Target, UPF0146 protein Memar_0830 from Methanomicrobiales: MCRYKHIERSIGEYIAARYRRAVEVGVGNNPEAAGLIAAAGALMLCTDIRPGIRHDGLTVVTDDVFEPDLRLYEGADLIYAVRPGVEMVPPLIALADRIDSDLLVYHLGCEIYGDGGEVVDCGPALLHRYRCRRL

Starting antibody Fv, with heavy (H:) and light (L:) chains each numbered sequentially: VH: QVQLVQSGAEVKKPGASVKVSCKASGYTFFSNVIHWVRQAPGQGLEWMGRINIDFGDTKYAPRLQDRVTMTRDTSTSTVYMELSSLRSEDTAVYYCARTHNSEKFAYWGQGTTVTVSS VL: DVVMTQSPLSLPVTLGQPASISCKSSQSDLYPDSPRHLHWFQQRPGQSPRRLIYKGSNRSSGVPDRFSGSGSGTDFTLKISRVEAEDVGVYYCMQKFMALYTFGQGTRLEIK

The predicted pose of the binder on its target:
């Protein structure tokens, strides 16, 4: 069968297979990865700085990654972001560090932050791991 | 304990600039953000902007964004607020306020009086 | 551009009586978590402001339980169940919307 996997499906499947308590930062209007992760029971919540973002079956909380409410993220084993602005990567690293989670980023276009961290190949998508949790 | 100590009172002429400092002490496990809020005589509180000490990232109130600059010195845990092209209506007490344990505006400085007069 | 409207702007109260201060946001988008971004401050005469209530209803450390906050959406209320002499001052609501913060105009509470 000659079908494409969508980028968001590949991200969602990769995360759902490997993490148990993931948080998506900046979910916006694209809940497809989060929906897959939630269906697997592995999504804690989504955040976006914009109020009023709603997606049926998902918990979406208004939060600003530059001034995060850290209690929202307690217990997460993964923070991830799909096509964030590159300026968001430093505060995402700081957030992941403070809660001791992995950080995975799917970049917009050819953007990278710093040296790109560890590249993770998940088929049609390349994820960038900028933080590893302690085991 | 978290404490915020601001620089002393300033008297300026219209058209000048003023730079107010806010030294933060005490450690927090959470985001390290300083807000600036001013209060003209007999008036209410006006949010001016904030700076993240760790990254230097800033956000300013739209009404002030072309005249306000916030910077930090991480080695001394000090932030600075500079307001340029001063006008008489900029006469106010200027406060810094700090996020502590993800609780915004938990601690406030003592205030710095800036007087703009000819 | 958020406008926070407080009422009343002046509130004379008899000692021991209740007081209620209203705060209404011009930004009417319905958020299930809107109280998380609404806070109340007290400024006593000659002092720096202090935070009373954060995230709509949570009292800051050292704030007596006679202070309570409630509300959601665009409408929020601060209540003082029994006003005491030390409660004299100006009360402000403040809301975060996106990355911006806006204070209400203030409500001056006085003992009559």
């Amino acid at each position: 069968m000659c079908r494409y996997k969508h980028i968001e499906r590949s991200i969602g499947e990769y995360i759902a297979a490997r993490y148990r308590r993931a948080v998506e930062v900046g979910v916006g209007n694209n809940p497809e990865a989060a929906g897959l992760i939630a269906a697997a029971g592995a999504l804690m919540l989504c955040t976006d700085i914009r109020p009023g973002i709603r997606h049926d079956g998902l918990t979406v909380v208004t939060d600003d990654v530059f001034e995060p409410d850290l209690r929202l993220y307690e217990g997460a084993d993964l923070i991830y972001a799909v096509r964030p602005g590159v300026e968001m990567v430093p505060p995402l690293i700081a957030l992941a560090d403070r809660i001791d989670s992995d950080l995975l980023v799917y970049h917009l276009g050819c953007e990278i932050y710093g040296d790109g961290g560890e590249v993770v190949d998940c088929g049609p998508a390349l994820l960038h791991r900028y933080r590893c949790r302690r085991l | 304990q978290v404490q915020l100590v601001q620089s002393g009172a300033e008297v300026k002429k219209p058209g000048a600039s003023v730079k107010v400092s806010c030294k933060a002490s005490g450690y927090t496990f959470f985001s390290n953000v300083i807000h600036w809020v001013r209060q003209a005589p007999g008036q209410g509180l006006e949010w001016m902007g904030r700076i993240n000490i760790d990254f230097g990232d800033t956000k300013y109130a739209p009404r002030l964004q072309d005249r306000v600059t916030m910077t930090r010195d991480t080695s001394t845990s000090t932030v600075y607020m500079e307001l340029s092209s001063l006008r008489s209506e900029d006469t106010a007490v200027y406060y810094c306020a700090r996020t502590h344990n993800s609780e915004k505006f938990a601690y406030w400085g003592q205030g710095t009086t800036v007087t703009v007069s000819s | 551009d958020v406008v926070m409207t407080q009422s009343p702007l002046s509130l004379p109260v008899t000692l021991g009586q209740p007081a209620s201060i209203s705060c209404k946001s011009s930004q009417s988008d319905l958020y299930p978590d809107s109280p998380r971004h609404l806070h109340w401050f007290q400024q006593r005469p000659g002092q720096s402001p202090r935070r009373l209530i954060y995230k709509g209803s949570n009292r800051s450390s050292g704030v007596p339980d006679r202070f309570s906050g409630s509300g959601s959406g665009t409408d929020f209320t601060l209540k003082i169940s029994r006003v005491e002499a030390e409660d004299v001052g100006v009360y402000y609501c403040m809301q975060k919307f996106m990355a911006l913060y806006t204070f209400g105009q203030g409500t001056r509470l006085e003992i009559k």

All structures and outcomes described here were computed, and remain predictions untested by measurement.

## Trial 1: L:Met98 to Leu

L:Met98 in CDR-L3 rested against target Ile49 and Arg50. With Leu, predicted binding was judged far worse than at the start. The variant could not be placed reliably on the target, perhaps because branched Leu fitted this loop less well than flexible Met.

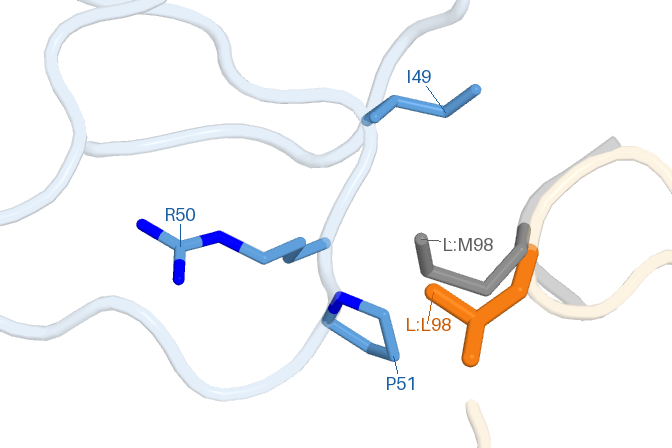
L:Met98 (gray) to Leu (orange), overlaid on the earlier pose, with target Ile49, Arg50 and Pro51 (blue). In every panel, a dashed line is a polar contact in that particular model; the description keeps to bonds found in a majority of the models.

## Trial 2: H:Lys104 to Gly

H:Lys104 in CDR-H3 lay against target Glu67 and hydrogen-bonded to its backbone. With Gly, modelled binding rose sharply, and this became the working design. Gly made no lasting contact, and H:Asn52 lost its bond to the target's Phe66 backbone. However, H:Asn101 gained a hydrogen bond to the target backbone at Leu70, as did H:Ser102 at Glu67 and Asp69. Removing the long side chain probably let the loop settle closer.

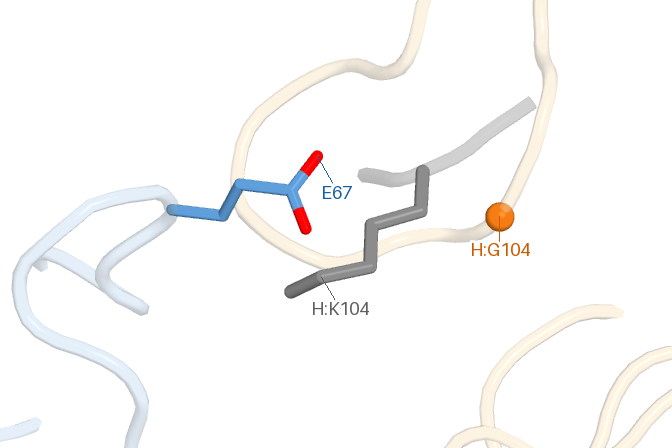
H:Lys104 to Gly, with target Glu67.

## Trial 3: H:Arg50 to Phe

H:Arg50 in CDR-H2 only grazed target Phe66. Predicted binding suffered badly with Phe. No dependable pose emerged, and so faint an original contact did not explain the loss.

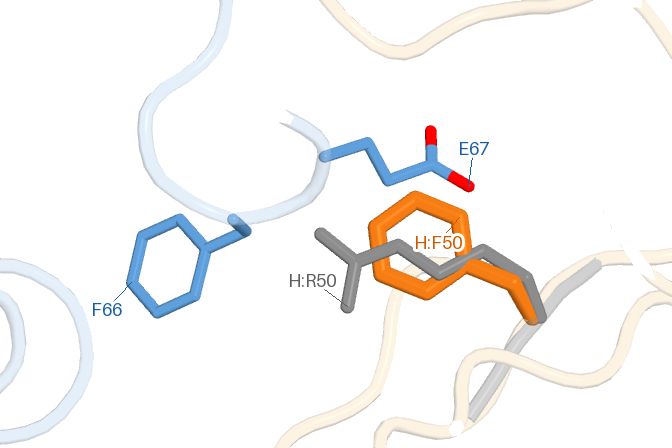
H:Arg50 to Phe, overlaid on the earlier pose, with target Phe66 and Glu67.

## Trial 4: H:Arg50 to Leu

Leu put a smaller hydrophobic side chain at the same position beside target Phe66. Relative to the working design, computed binding deteriorated greatly. The binder's placement was again uncertain, suggesting that Arg's charge or reach mattered.

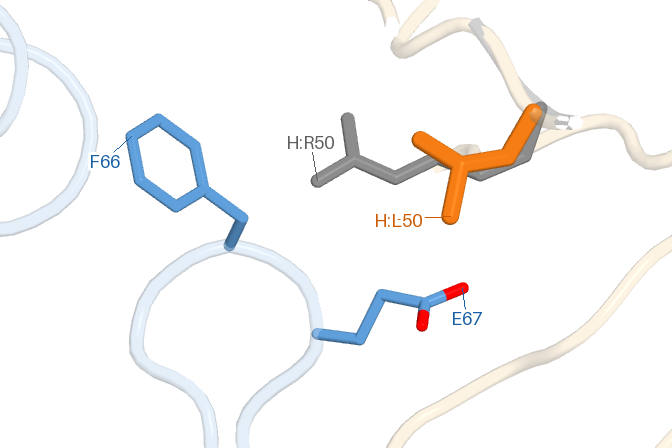
H:Arg50 to Leu, overlaid on the earlier pose, with target Phe66 and Glu67.

## Trial 5: H:His35 to Thr

H:His35 in CDR-H1 hydrogen-bonded to target Glu67. Predicted affinity with Thr turned out about the same, and His was kept. Thr had no persistent contact, but Glu67's other partners may have made the bond dispensable.

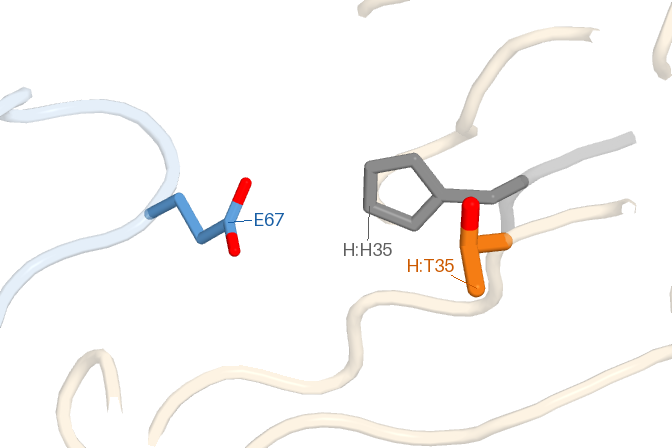
H:His35 to Thr, with target Glu67.

## Trial 6: H:Phe55 to Pro

H:Phe55 in CDR-H2 covered the target's helical Pro90 and Pro91. The Pro variant's engagement was predicted to fade severely. It had no convincing bound arrangement. Pro removed the aromatic surface and may also have distorted the loop.

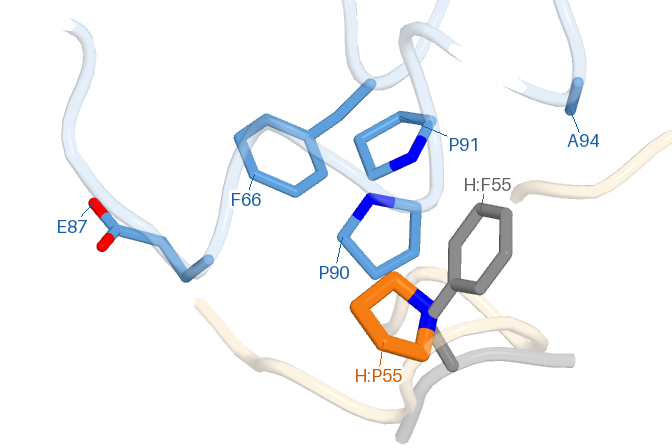
H:Phe55 to Pro, overlaid on the earlier pose, with target Phe66, Pro90, Pro91 and Ala94.

## Trial 7: H:Phe30 to Ile

H:Phe30 in CDR-H1 leaned on target Leu70, while its backbone hydrogen-bonded to target Arg98. The Ile variant's predicted binding was judged roughly equivalent, and Phe stayed. Ile packed against both residues, although H:Ser102 lost its bonds to the target backbone at Pro68 and Asp69. Either hydrophobic side chain seemed adequate.

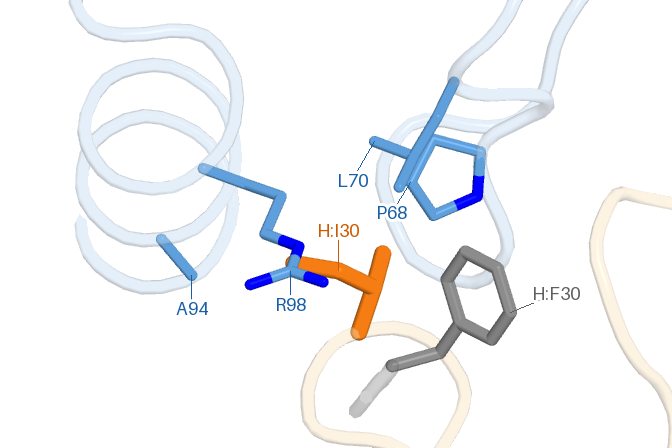
H:Phe30 to Ile, with target Pro68, Leu70, Ala94 and Arg98.

## Trial 8: H:Ser102 to Gly

H:Ser102 in CDR-H3 hydrogen-bonded to the target backbone at Glu67, Pro68 and Asp69. With Gly, modelled binding dropped steeply. Gly merely brushed Pro68 and Asp69, so losing the hydroxyl, together with added flexibility, probably loosened the loop's hold.

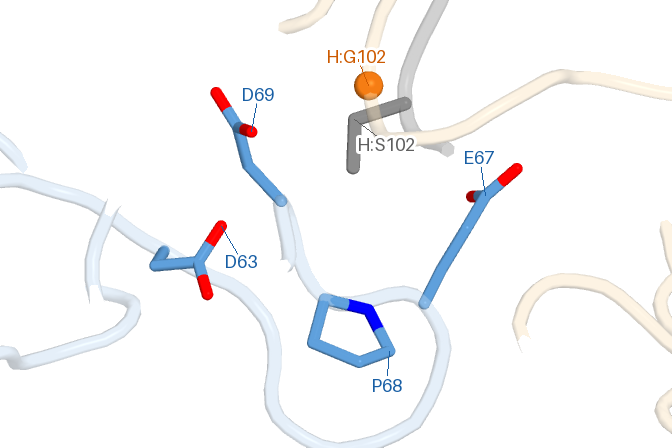
H:Ser102 to Gly, with target Glu67, Pro68 and Asp69.

## Trial 9: H:Asn101 to Trp

H:Asn101 in CDR-H3 hydrogen-bonded to target Asp69 and the Leu70 backbone. Predicted binding suffered heavily with Trp. The complex had no trustworthy pose, plausibly because the large ring could not fit where the small amide had bonded.

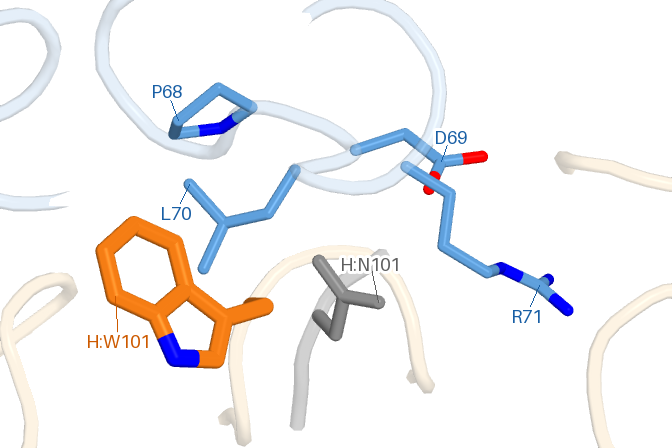
H:Asn101 to Trp, with target Pro68 through Arg71.

## Trial 10: L:Lys55 to Asp

L:Lys55 in CDR-L2 formed a salt bridge with target Asp69 but sat near the like-charged target Arg71. With Asp, computed binding deteriorated. Asp paired with Arg71 instead, and H:Ser102 lost its bonds to the target backbone at Glu67 and Asp69. Complementing the acidic loop apparently mattered more than relieving the repulsion.

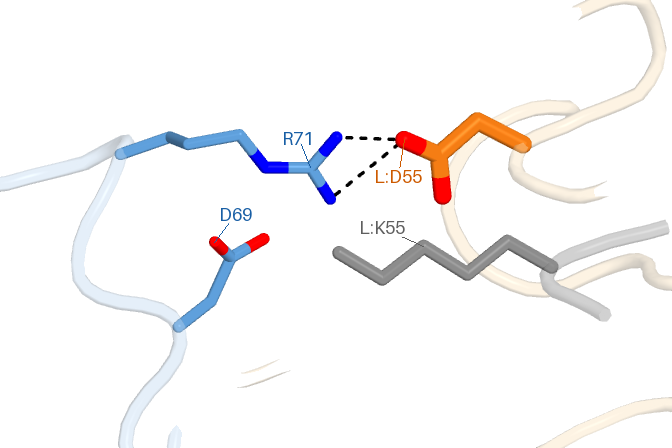
L:Lys55 to Asp, with target Asp69 and Arg71.

## Trial 11: L:Ala99 to Gly

L:Ala99 in CDR-L3 scarcely reached target Ile49 and Asp64. Expected affinity with Gly turned out essentially unchanged, and Ala was retained. Gly was just as peripheral, suggesting that the methyl group contributed little.

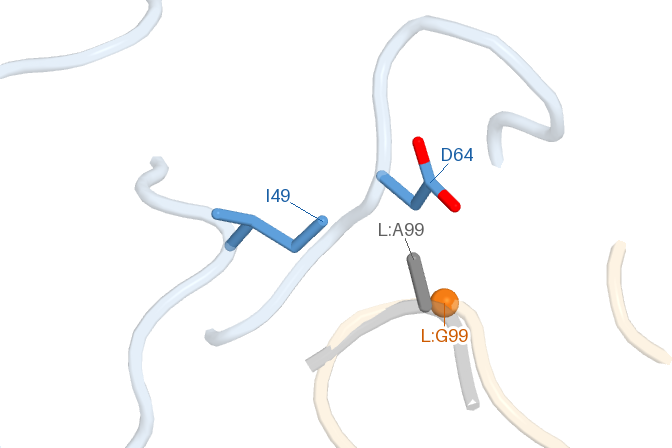
L:Ala99 to Gly, with target Ile49 and Asp64.

## Trial 12: H:Ser102 to Leu

This substitution put a hydrophobic side chain where H:Ser102 had bonded to the target backbone from Glu67 to Asp69. Engagement was predicted to weaken. Leu lay along that stretch without the hydrogen bonds, and the light chain lost packing against target Thr62 and Asp64. Leu's surface may have offered partial compensation that Gly could not.

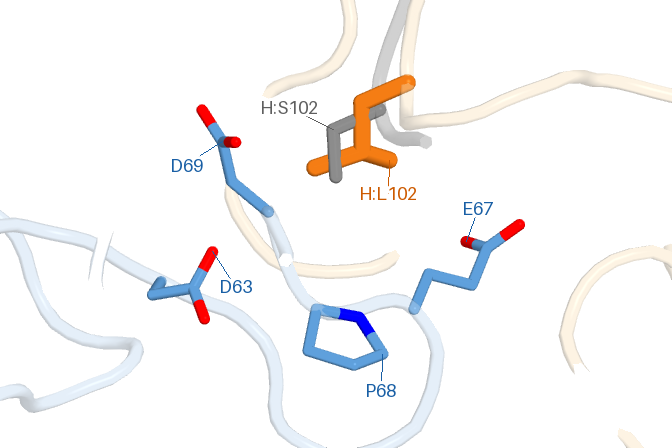
H:Ser102 to Leu, with target Glu67, Pro68 and Asp69.

## Trial 13: H:Arg50 to Asp

Asp reversed the charge of H:Arg50, which had skimmed target Phe66. Predicted binding was judged far worse than the working design's. No reliable placement was found. Aromatic, aliphatic and acidic replacements had all fared poorly, consistent with a need for positive charge near target Asp64 and Glu67.

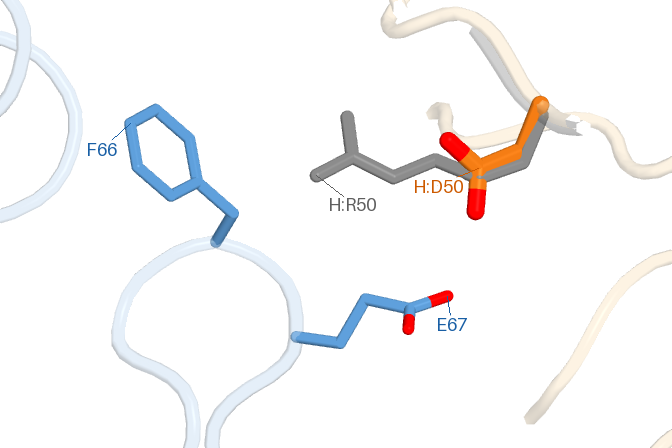
H:Arg50 to Asp, overlaid on the earlier pose, with target Phe66 and Glu67.

## Trial 14: H:Asn101 to Asp

Asp matched the shape of H:Asn101, the hydrogen-bond partner of target Asp69 and Leu70, while adding negative charge. Modelled binding dropped. Only glancing contacts with target Pro68, Asp69 and Leu70 remained, probably because the carboxylate could not donate hydrogen bonds and repelled Asp69.

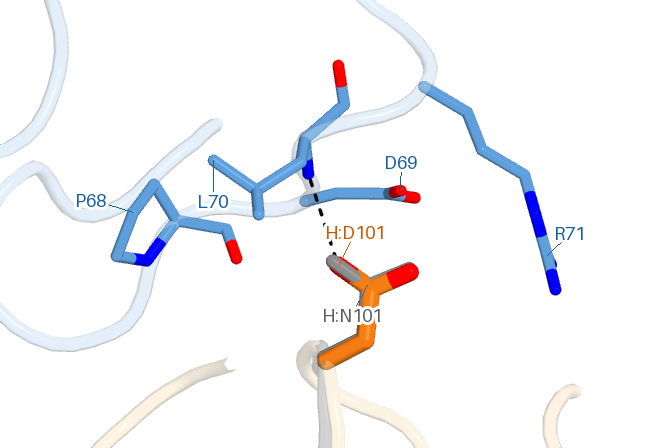
H:Asn101 to Asp, with target Pro68 through Arg71.

## Trial 15: H:Asn101 to Val

Val placed a compact, nonpolar side chain where H:Asn101 had bonded to target Asp69 and Leu70. Predicted binding suffered greatly. As with Trp, the pose was uncertain, suggesting that the missing amide mattered beyond any question of bulk.

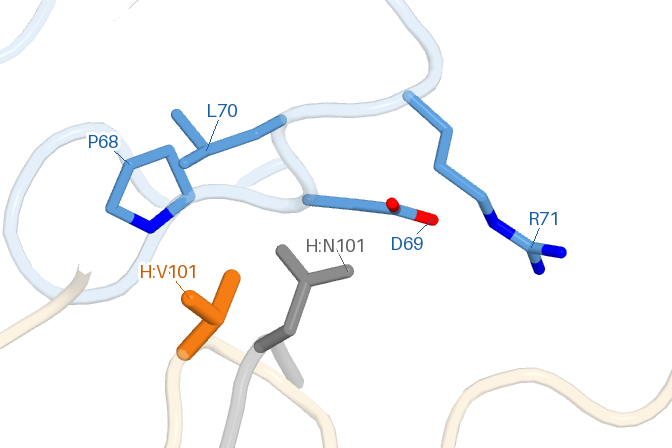
H:Asn101 to Val, with target Pro68 through Arg71.

## Trial 16: H:Asp57 to Trp

H:Asp57 in CDR-H2 sat against target Phe66. With Trp, computed binding improved, and the substitution joined the working design. Trp spanned target Phe66, Pro90 and Pro91, while H:Phe55 traded Pro91 for Ala94. H:Arg50 gained salt bridges with target Asp64 and Glu67. The indole probably suited this nonpolar patch, and removing a nearby acid may have freed H:Arg50 to engage the target.

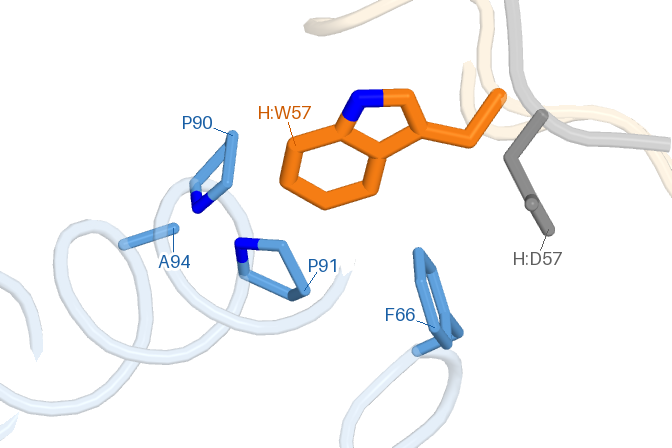
H:Asp57 to Trp, with target Phe66, Pro90, Pro91 and Ala94.

## Trial 17: L:Ala99 to Tyr

Tyr added a large ring at L:Ala99, which lay at the fringe of target Ile49 and Asp64. Engagement was predicted to remain about steady, so Ala stayed. Tyr also made little contact. L:Asp29 and L:Tyr31 gained contacts along target Ile49 to Pro51, without evident benefit.

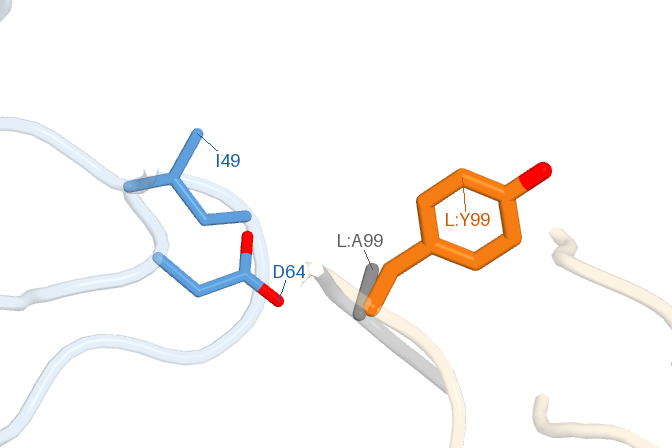
L:Ala99 to Tyr, with target Ile49 and Asp64.

## The final design and what the target wants

The best design carried H:Lys104 to Gly and H:Asp57 to Trp, and was predicted to bind far better than the start.

Final sequence: VH: QVQLVQSGAEVKKPGASVKVSCKASGYTFFSNVIHWVRQAPGQGLEWMGRINIDFGWTKYAPRLQDRVTMTRDTSTSTVYMELSSLRSEDTAVYYCARTHNSEGFAYWGQGTTVTVSS VL: DVVMTQSPLSLPVTLGQPASISCKSSQSDLYPDSPRHLHWFQQRPGQSPRRLIYKGSNRSSGVPDRFSGSGSGTDFTLKISRVEAEDVGVYYCMQKFMALYTFGQGTRLEIK

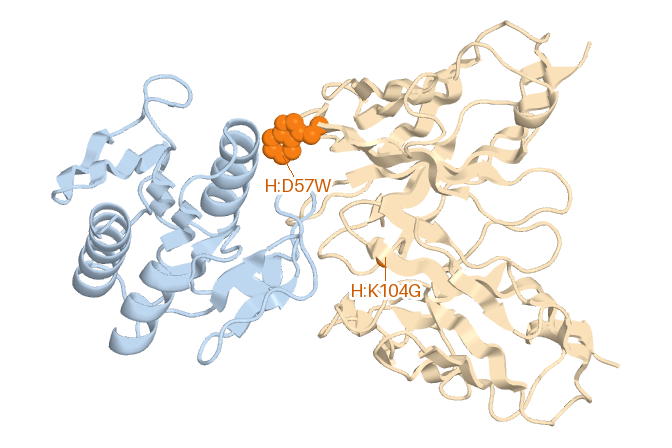
The final complex, with the target pale blue, the binder pale orange and the changed side chains as orange spheres.

The predictions favored positive charge and hydrogen-bond donors around the target's acidic loop at Asp64, Glu67 and Asp69. H:Arg50 and L:Lys55 outperformed their replacements, while L:Arg36 and L:Lys96 also formed salt bridges but were never varied. In CDR-H3, the preferred arrangement was an amide at H:101 and a small hydroxyl side chain at H:102 to bond with the target backbone, with Gly at H:104.

Beside that polar center, the predictions favored aromatic rings at H:55 and H:57 over target Phe66, Pro90, Pro91 and Ala94, and Met at L:98 against Ile49 to Pro51. H:30, H:35 and L:99 tolerated the substitutions tried. The modelled results argued against adding acids near the acidic loop, replacing H:Arg50, H:Asn101 or H:Ser102 with nonpolar residues, and putting Pro at H:55 or Leu at L:98.